# Fitting a Minibinder to the Sol Locus Transcriptional Repressor

The target is the Sol locus transcriptional repressor from *Clostridium acetobutylicum*, possibly one domain of it.

Target sequence: MNLLNLFTYVIPIAICIILPIFIIVTHFQIKSLNKAVTSFNKGDRSNALEILSKLVKSPIKNVKANAYITRERIYFYSRDFELSLRDLLQAIKLRPKTINDVYSFALSYHILGEPERALKYFLRAVELQPNVGISYENLAWFYYLTGKYDKAIENFEKAISMGSTNSVYRSLGITYAKIGDYKKSEEYLKKALDAEPEKPSTHIYFSYLKRKTNDIKLAKEYALKAIELNKNNFDGYKNLAEVNLAEDDYDGFYKNLEIFLEKINFVTNGEDFNDEVYDKVKDNEKFKELIAKTKVIKFKDLGIEIDDKKILNGKFLV

Starting minibinder sequence: MEKKYEALQKYIFEEQLSSSSGILLALYILANLNELSQDFDEEEVVKNPEKVYDEIVERYIKKI

Here is the predicted structure of the unmutated complex.
């Protein structure tokens, strides 16, 4: 019996032993993930986090990633939003990259109050999909969210040139209203309403336009229609509250503001109440007490490396 | 699967990031979209992503 024959059989036999052990260990660790979720649901947060703190160190990549995702969910539910975001980014780094991971990093920088870095990731998404209308729509929405309305319009129009249509009409409608071009706002919102009459956001934006042009009766009609179309839409309740405030209906204002705050789980980015209509209540003790119940999500530092070089510079399937 | 993901992504950016609220929830849903959407048919998601998103929010909040 020669040494080569022993080597030829020993290596394959060792693999046949190691693979079942790996499968069994993986199965056990998946059961541990389920135990962590069960412990949290029973109110034993400490035991759930203890289990997950071990599993995030697993050499089994799938277990490690799922442990981060599971712990992230527990932190999110517990309102530990910094820890939630940290674990989310760790989970994303452990998995194959997609275009949505680019947007996840972009939104993470937005939440961290770093809009220039967020913009870098939105521009990266355009670089990866330069001929796809949605990449320009998403960039335009970021410009809109950061108050750069001229650049938002430019990129929404670019999306139209790429074949985007009905969704962009709503977006241009609200954007023109924000810059005070109420004629163009109404023209685009009419197109959006004709194409998609059951979209709550179109009615919310019409309500905003009518409030800004001092047609409070019609603003309220649009606001109520948006709620009718989707009773779960938190923007609809915020919009109706703003209409209530504009008409000096303070009971309606607080009723709908409380519904809005409950639907967002009392978590804001600190910019929800910037509309001039809130000048009526900004010094009011009831309003200030209600807003004081909110948690503002503006993180400064997560204590980890955030950027992913493959996302920024790598080539991947989109 | 990819069409499901694209429909919900578009809805998130178009409708859920239009206000200054809920961005962290939208980010969580975007980043976990495969797991959170696996119980929904592609046709159902593409046809009415708003309804699917609302159902995901209710299930996620209540499950943990």
């Amino acid at each position: 019996m020669n040494l080569l024959n022993l080597f030829t059989y020993v290596i394959p036999i060792a693999i046949c032993i190691i693979l079942p052990i790996f499968i069994i260990v993986t199965h056990f660790q998946i059961k541990s993930l389920n135990k962590a979720v069960t412990s949290f649901n029973k109110g034993d947060r400490s035991n759930a986090l203890e289990i997950l703190s071990k599993l995030v160190k697993s050499p089994i990549k799938n277990v490690k990633a799922n442990a981060y995702i599971t712990r992230e969910r527990i932190y999110f539910y517990s309102r530990d939003f910094e820890l939630s975001l940290r674990d989310l980014l760790q989970a994303i780094k452990l998995r194959p990259k997609t275009i949505n991971d680019v947007y996840s990093f972009a939104l993470s920088y937005h939440i961290l109050g770093e809009p220039e870095r967020a913009l870098k990731y939105f521009l990266r998404a355009v670089e990866l999909q330069p001929n796809v209308g949605i990449s320009y729509e998403n960039l335009a929405w970021f410009y809109y969210l950061t108050g750069k309305y001229d650049k938002a319009i430019e990129n929404f129009e670019k999306a139209i040139s790429m074949g985007s249509t009905n969704s962009v009409y709503r977006s241009l409608g609200i954007t023109y209203a924000k810059i005070g071009d109420y004629k163009k706002s109404e023209e685009y919102l009419k197109k959006a309403l004709d194409a998609e009459p059951e979209k709550p956001s179109t009615h919310i934006y019409f309500s905003y336009l009518k409030r800004k042009t001092n047609d409070i009766k019609l603003a309220k009609e649009y606001a109520l229609k948006a709620i009718e179309l989707n009773k779960n839409n938190f923007d609809g309740y915020k919009n109706l509250a703003e209409v209530n405030l504009a008409e000096d209906d303070y009971d309606g204002f607080y009723k709908n503001l409380e519904i809005f705050l409950e639907k967002i789980n009392f978590v804001t980015n600190g910019e929800d109440f910037n509309d001039e209509v809130y000048d009526k209540v900004k010094d009011n003790e009831k309003f200030k007490e209600l807003i004081a119940k909110t948690k503002v999500i503006k993180f400064k530092d997560l204590g980890i490396e955030i950027d992913d070089k493959k996302i920024l510079n790598g080539k991947f399937l989109v | 699967m990819e069409k499901k993901y694209e429909a919900l992504q578009k809805y998130i950016f178009e409708e859920q990031l239009s206000s200054s609220s809920g961005i962290l929830l939208a980010l969580y849903i975007l980043a976990n979209l495969n797991e959170l959407s696996q119980d929904f048919d592609e046709e159902e998601v593409v046809k009415n992503p708003e309804k699917v998103y609302d159902e995901i929010v209710e299930r996620y909040i209540k499950k943990i």

Everything said here about structures and effects is computed by a structural model; it is likely, but no experiment has checked it.

## The binder's helix 2

Take the starting design as the first parent sequence. Is L27E a good idea or a bad idea for binding? A bad idea: predicted binding drops sharply, and the parent sequence stays. The binder's Leu27 sits in helix 2, against the target's Leu88, Ser104, Leu107, Ser108 and Ile111. With Glu27 the model no longer settles on a reliable placement. The likely reason is that a charged side chain is poorly suited to a largely nonpolar pocket.

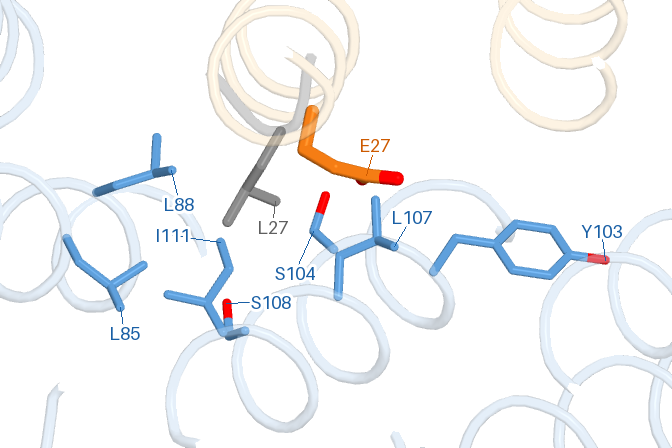
Close-up of L27E laid onto the earlier design's pose, with the old side chain gray, the new one orange and target residues including Leu88, Leu107 and Ile111 blue. Each close-up shows one of several predicted models, with close polar atoms joined by dashes; the text follows the consensus of the predictions, so the two can differ.

Is the N32R variant an improvement over the parent sequence for binding the target? No, it's a large step backward in the predictions, so the parent sequence is kept. The binder's Asn32, also in helix 2, makes only light contact with the target's Ile69, Glu72 and Leu88. Arg32 leaves the complex without a dependable predicted arrangement. Arginine is much larger and positively charged, and its bulk may be hard to fit here; the nearby Glu72 might have welcomed the charge, so the contacts do not settle the matter.

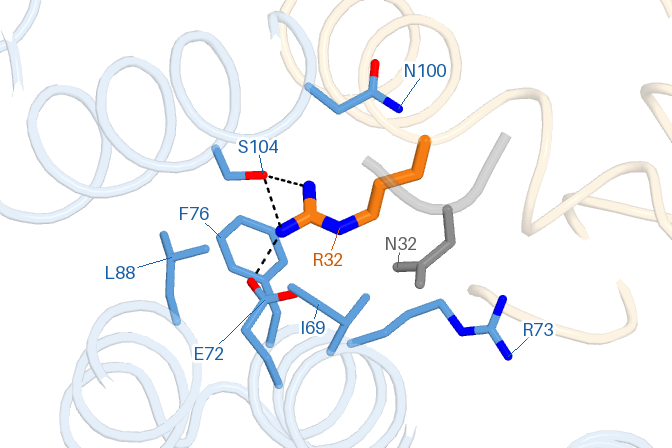
Close-up of N32R, with the target's Ile69, Glu72, Arg73 and Leu88 among the residues drawn.

Might the E35D variant be expected to bind the target more poorly? No; predicted binding is about the same, and the parent sequence carries on unchanged. The binder's Glu35, further along helix 2, forms a salt bridge with the target's Arg73. Asp35 keeps the negative charge on a shorter side chain and only grazes that arginine. Hydrogen bonds from the binder's Ser20 to Asn269 and Ser21 to Asp272 also disappear. Retaining the acidic charge near Arg73 may be enough to hold things level.

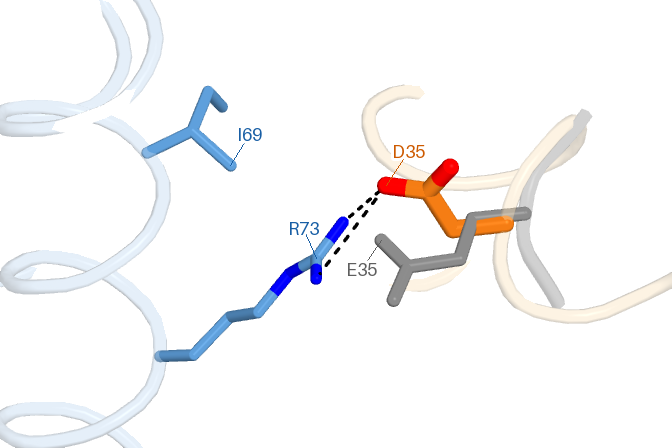
Close-up of E35D, with the target's Ile69 and Arg73 drawn.

Back at position 27, is L27M a good idea or a bad one? A bad idea; the model expects much weaker binding, and the parent sequence remains. Leu27's contacts with Leu88, Ser104, Leu107, Ser108 and Ile111 give way to a complex with no trustworthy placement. Methionine is nonpolar too, so polarity cannot be the whole story at this position. Its longer, more flexible side chain may suit the pocket less well.

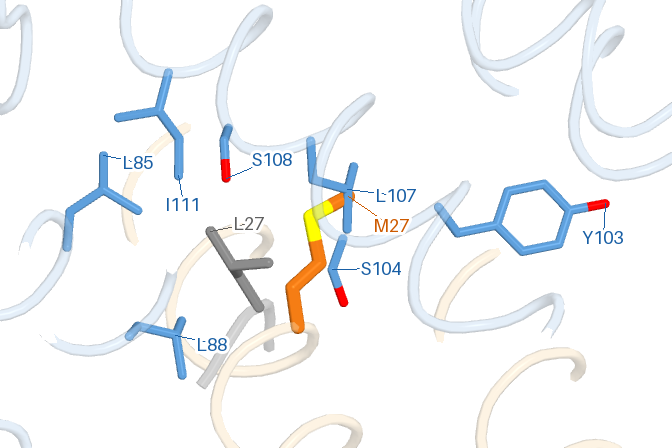
Close-up of L27M laid onto the earlier design's pose, with the target's Leu88, Ser104, Leu107 and Ile111 among the residues drawn.

## The binder's helix 1

Is the Q9E variant an improvement over the parent sequence? No, it is predicted to be far worse, and the parent sequence is retained. The binder's Gln9 lies in helix 1 and hydrogen-bonds to the target's Asn100. Glu9 is nearly the same size, yet the model loses confidence in how the partners meet. The new negative charge is the plain difference, and neutral Asn100 offers no positive charge to balance it.

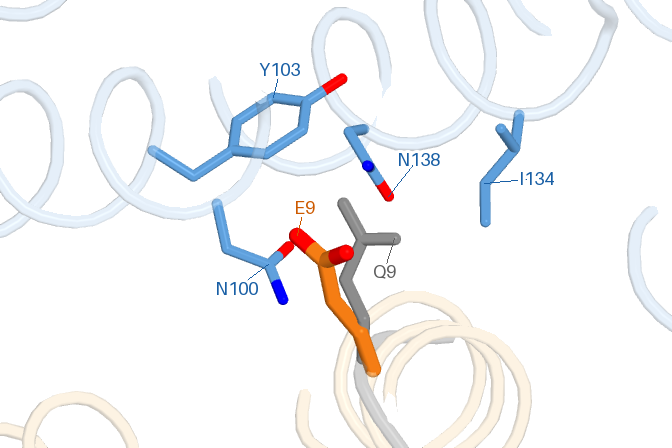
Close-up of Q9E laid onto the earlier design's pose, with the target's Asn100, Tyr103, Ile134 and Asn138 drawn.

Might the F13Y variant be expected to bind more poorly? Yes, much poorer binding is expected, so the parent sequence stands. The binder's Phe13, one turn along helix 1, rests against the target's Tyr103 and Asn138. Tyr13 keeps the aromatic ring but adds a hydroxyl group, and no well-defined interface is predicted. The added polar group may be awkward to accommodate where the plain ring fits.

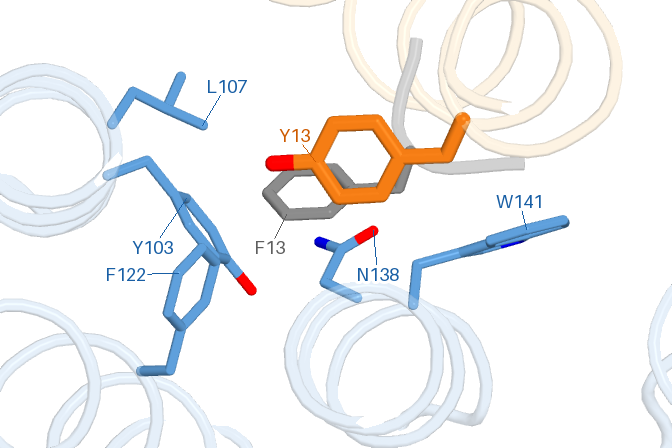
Close-up of F13Y, with the target's Tyr103, Leu107, Phe122, Asn138 and Trp141 drawn.

## Helix 2 again, at positions 27 and 35

What about L27Y: good idea or bad idea? A bad idea; predicted binding falls a long way, and the parent sequence is unchanged. Where Leu27 touches Leu88, Ser104, Leu107, Ser108 and Ile111, Tyr27 yields no convincing complex. Tyrosine is bulkier than leucine and carries a polar hydroxyl, either of which could be a poor match for this pocket.

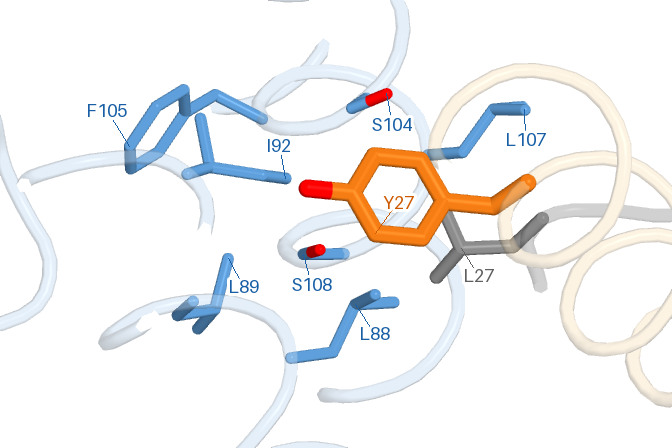
Close-up of L27Y laid onto the earlier design's pose, with the target's Leu88, Ile92, Ser104 and Leu107 among the residues drawn.

Does the E35G variant improve on the parent sequence? No, the predictions put it well behind, and the parent sequence goes forward. The salt bridge between the binder's Glu35 and the target's Arg73 is removed, and the modelled complex becomes unreliable. Glycine has no side chain to offer Arg73 a negative charge, which aspartate still does. That may be why the two substitutions differ.

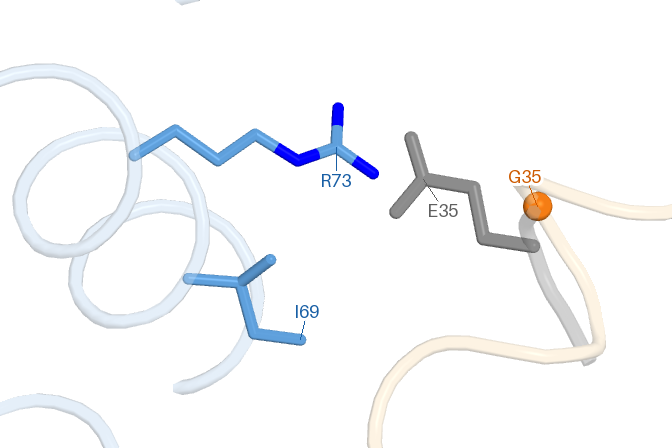
Close-up of E35G laid onto the earlier design's pose, with the target's Ile69 and Arg73 drawn.

## Helix 1 and the loop that follows it

Might the F13I variant be expected to bind the target more poorly? Yes, considerably more poorly by prediction, so the parent sequence holds its place. Phe13's contacts with Tyr103 and Asn138 are replaced by an interface the model cannot place with confidence. Isoleucine is nonpolar but lacks the aromatic ring, and so offers a smaller, differently shaped surface to Tyr103.

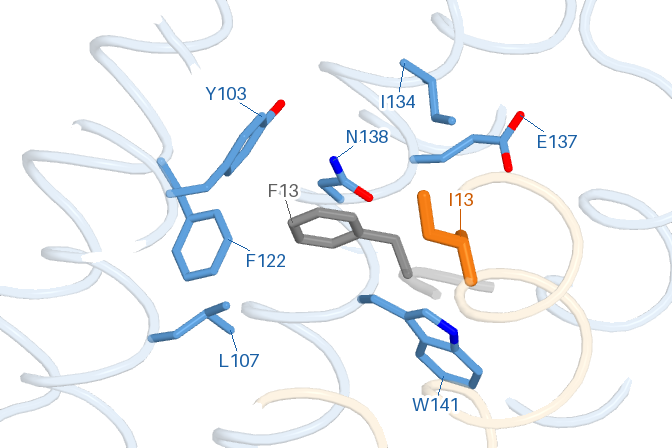
Close-up of F13I, with the target's Tyr103, Leu107, Phe122, Asn138 and Trp141 among the residues drawn.

Is L17E a good idea or a bad idea for binding? A bad idea: a steep loss is predicted, and the parent sequence is kept. The binder's Leu17 sits in the loop between helices 1 and 2, in contact with the target's Leu107. With Glu17 there is no reliable predicted pose. Setting a negative charge against a leucine gives up a nonpolar contact with no evident compensation.

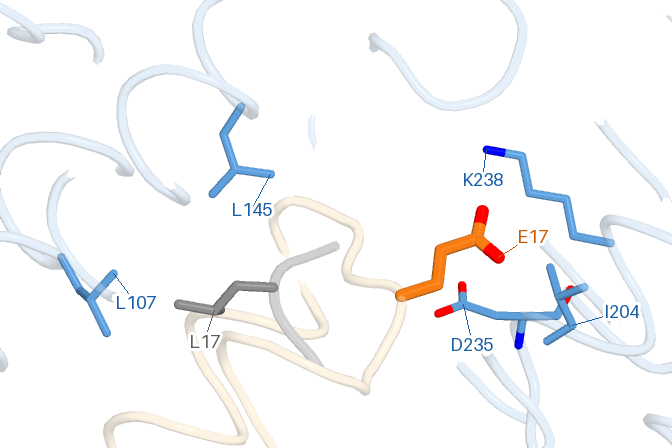
Close-up of L17E laid onto the earlier design's pose, with the target's Leu107, Leu145, Ile204, Asp235 and Lys238 drawn.

## The binder's C-terminus and the Arg73 side

Is the I64T variant better than the parent sequence? No, it is a marked step backward in the model, and the parent sequence continues. Ile64, the binder's last residue, lies against the target's Phe40, Arg73, Ile74 and Tyr77. Thr64 leaves the predicted docking uncertain. Threonine is more polar and offers less greasy surface to these mostly nonpolar neighbors.

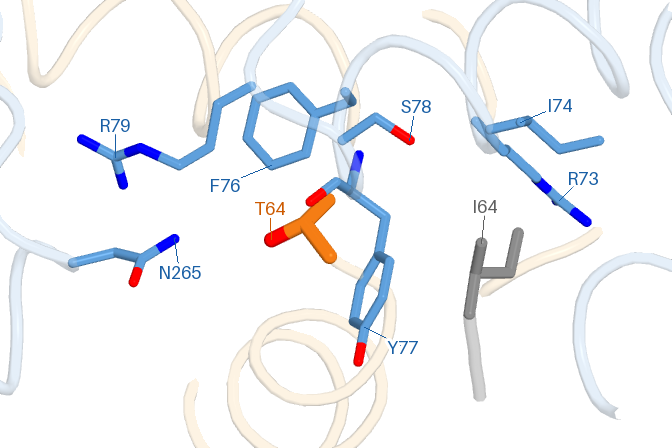
Close-up of I64T laid onto the earlier design's pose, with the target's Arg73, Ile74, Phe76 and Tyr77 among the residues drawn.

Might the E35W variant be expected to bind more poorly? Yes, far poorer binding is expected, and the parent sequence survives. Glu35's salt bridge with Arg73 goes, and no firm placement of the binder replaces it. Tryptophan is large and uncharged, so it cannot supply the negative charge that glutamate and aspartate both provide.

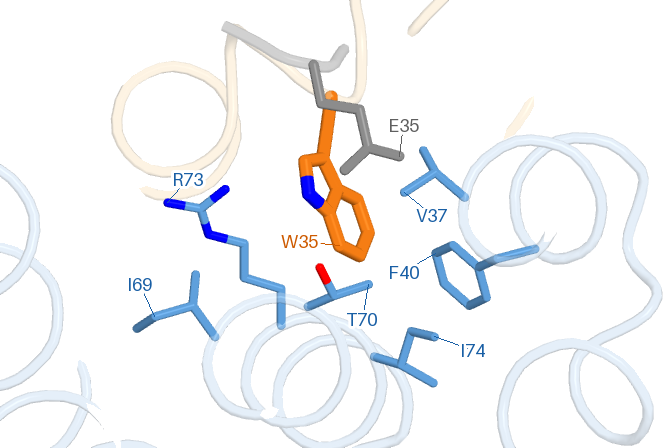
Close-up of E35W, with the target's Phe40, Ile69, Thr70, Arg73 and Ile74 among the residues drawn.

## The binder's helix 4

Is D54P a good idea or a bad idea? A good idea; predicted affinity rises plainly, and D54P is carried into a new parent sequence. The binder's Asp54, in helix 4, hydrogen-bonds to the target's Asn230, whereas Pro54 has no lasting contact with the target. Elsewhere Gln9 gains a hydrogen bond to Asn138 and Ser19 a contact with Phe260, while Tyr5 loses Asn100 and Ser18 loses Trp141. These mixed shifts do not clearly explain the gain, though they suggest the Asn230 bond is dispensable.

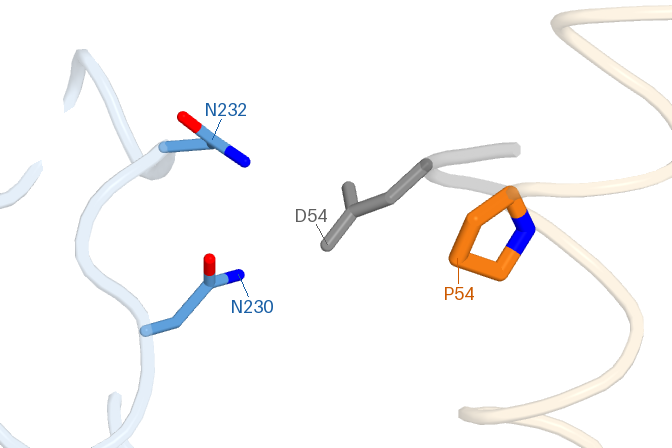
Close-up of D54P, with the target's Asn230 and Asn232 drawn.

## Helix 1 at the Arg170 patch

Is the E15D variant an improvement over this new parent sequence? No, it's predicted to be far worse, so the parent sequence with Pro54 stays. The binder's Glu15, in helix 1, makes a salt bridge with the target's Arg170 and a hydrogen bond to Ser201. Asp15 has the same charge, but the model finds no secure arrangement. The shorter side chain may not reach both partners.

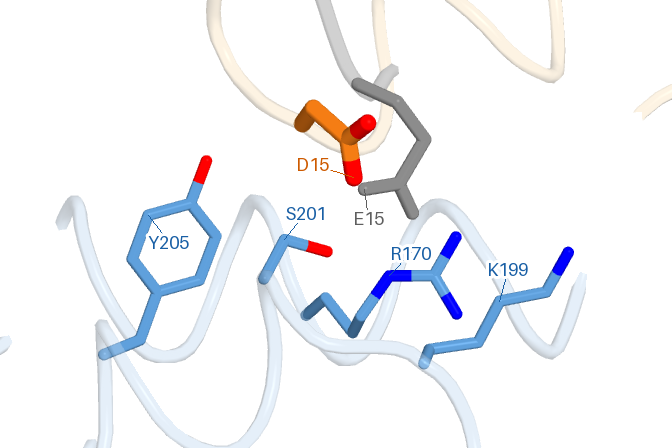
Close-up of E15D laid onto the earlier design's pose, with the target's Arg170, Lys199, Ser201 and Tyr205 drawn.

## Helix 2 at the Leu107 pocket

Might the L27P variant be expected to bind the target more poorly? No; it should bind much better, and it becomes the parent sequence. Pro27 keeps the contacts Leu27 has with Leu85, Leu107, Ser108 and Ile111, along with a backbone hydrogen bond to Ser104. Around it, Leu17 gains Leu145, Leu30 gains Tyr103 and Ile64 gains Tyr77, while Phe13 loses a backbone hydrogen bond to Trp141 and Ser19 one to Asp235. Proline is compact and nonpolar, which suits the pocket, but the contacts alone do not account for so large a gain.

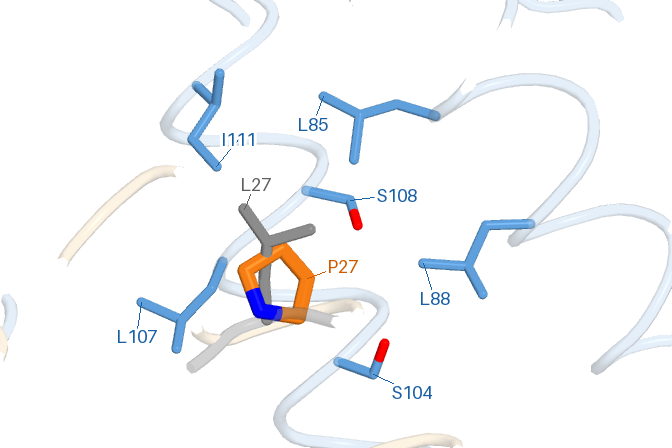
Close-up of L27P, with the target's Leu85, Leu88, Ser104, Leu107, Ser108 and Ile111 drawn.

The overall best is therefore the starting design with D54P + L27P, predicted to bind far better than the start.

Final minibinder sequence: MEKKYEALQKYIFEEQLSSSSGILLAPYILANLNELSQDFDEEEVVKNPEKVYPEIVERYIKKI

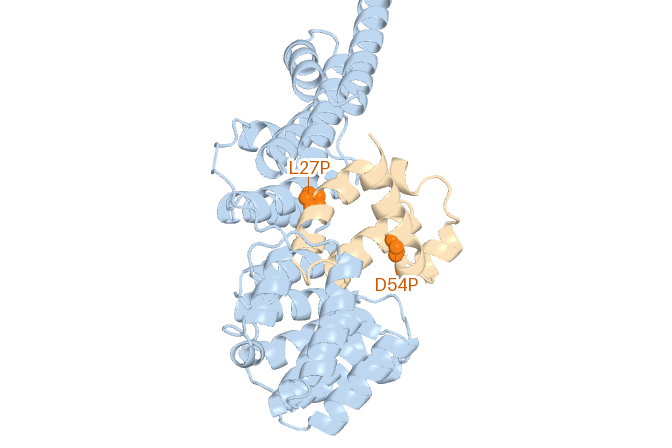
The whole final complex, with the target pale blue, the binder pale orange and the side chains that differ from the start shown as orange spheres.

## What this target wants from a binder

The predictions favor a nonpolar core flanked by well-placed charges. At position 27, facing Leu107 and Ile111, they favor proline, then leucine; glutamate, tyrosine and even methionine do badly, so being nonpolar is not sufficient. Position 13 favors phenylalanine, near Tyr103 and Asn138, over both tyrosine and isoleucine. Leucine at 17 and isoleucine at 64 look worth keeping nonpolar, though each rests on a single substitution.

Charge matters at the edges. Position 35 favors an acidic residue near Arg73: glutamate and aspartate are about equal, while glycine and tryptophan fail. Position 15 favors glutamate's full length beside Arg170 and Ser201. Position 9 favors neutral glutamine near Asn100 over glutamate, and position 32 favors asparagine over a large, charged arginine.

Position 54 tolerates losing its contact with Asn230, and proline is preferred there for reasons the contacts leave open. The thing to avoid is treating similar residues as interchangeable: in these predictions, small changes at the core or at a salt bridge can cost as much as drastic ones.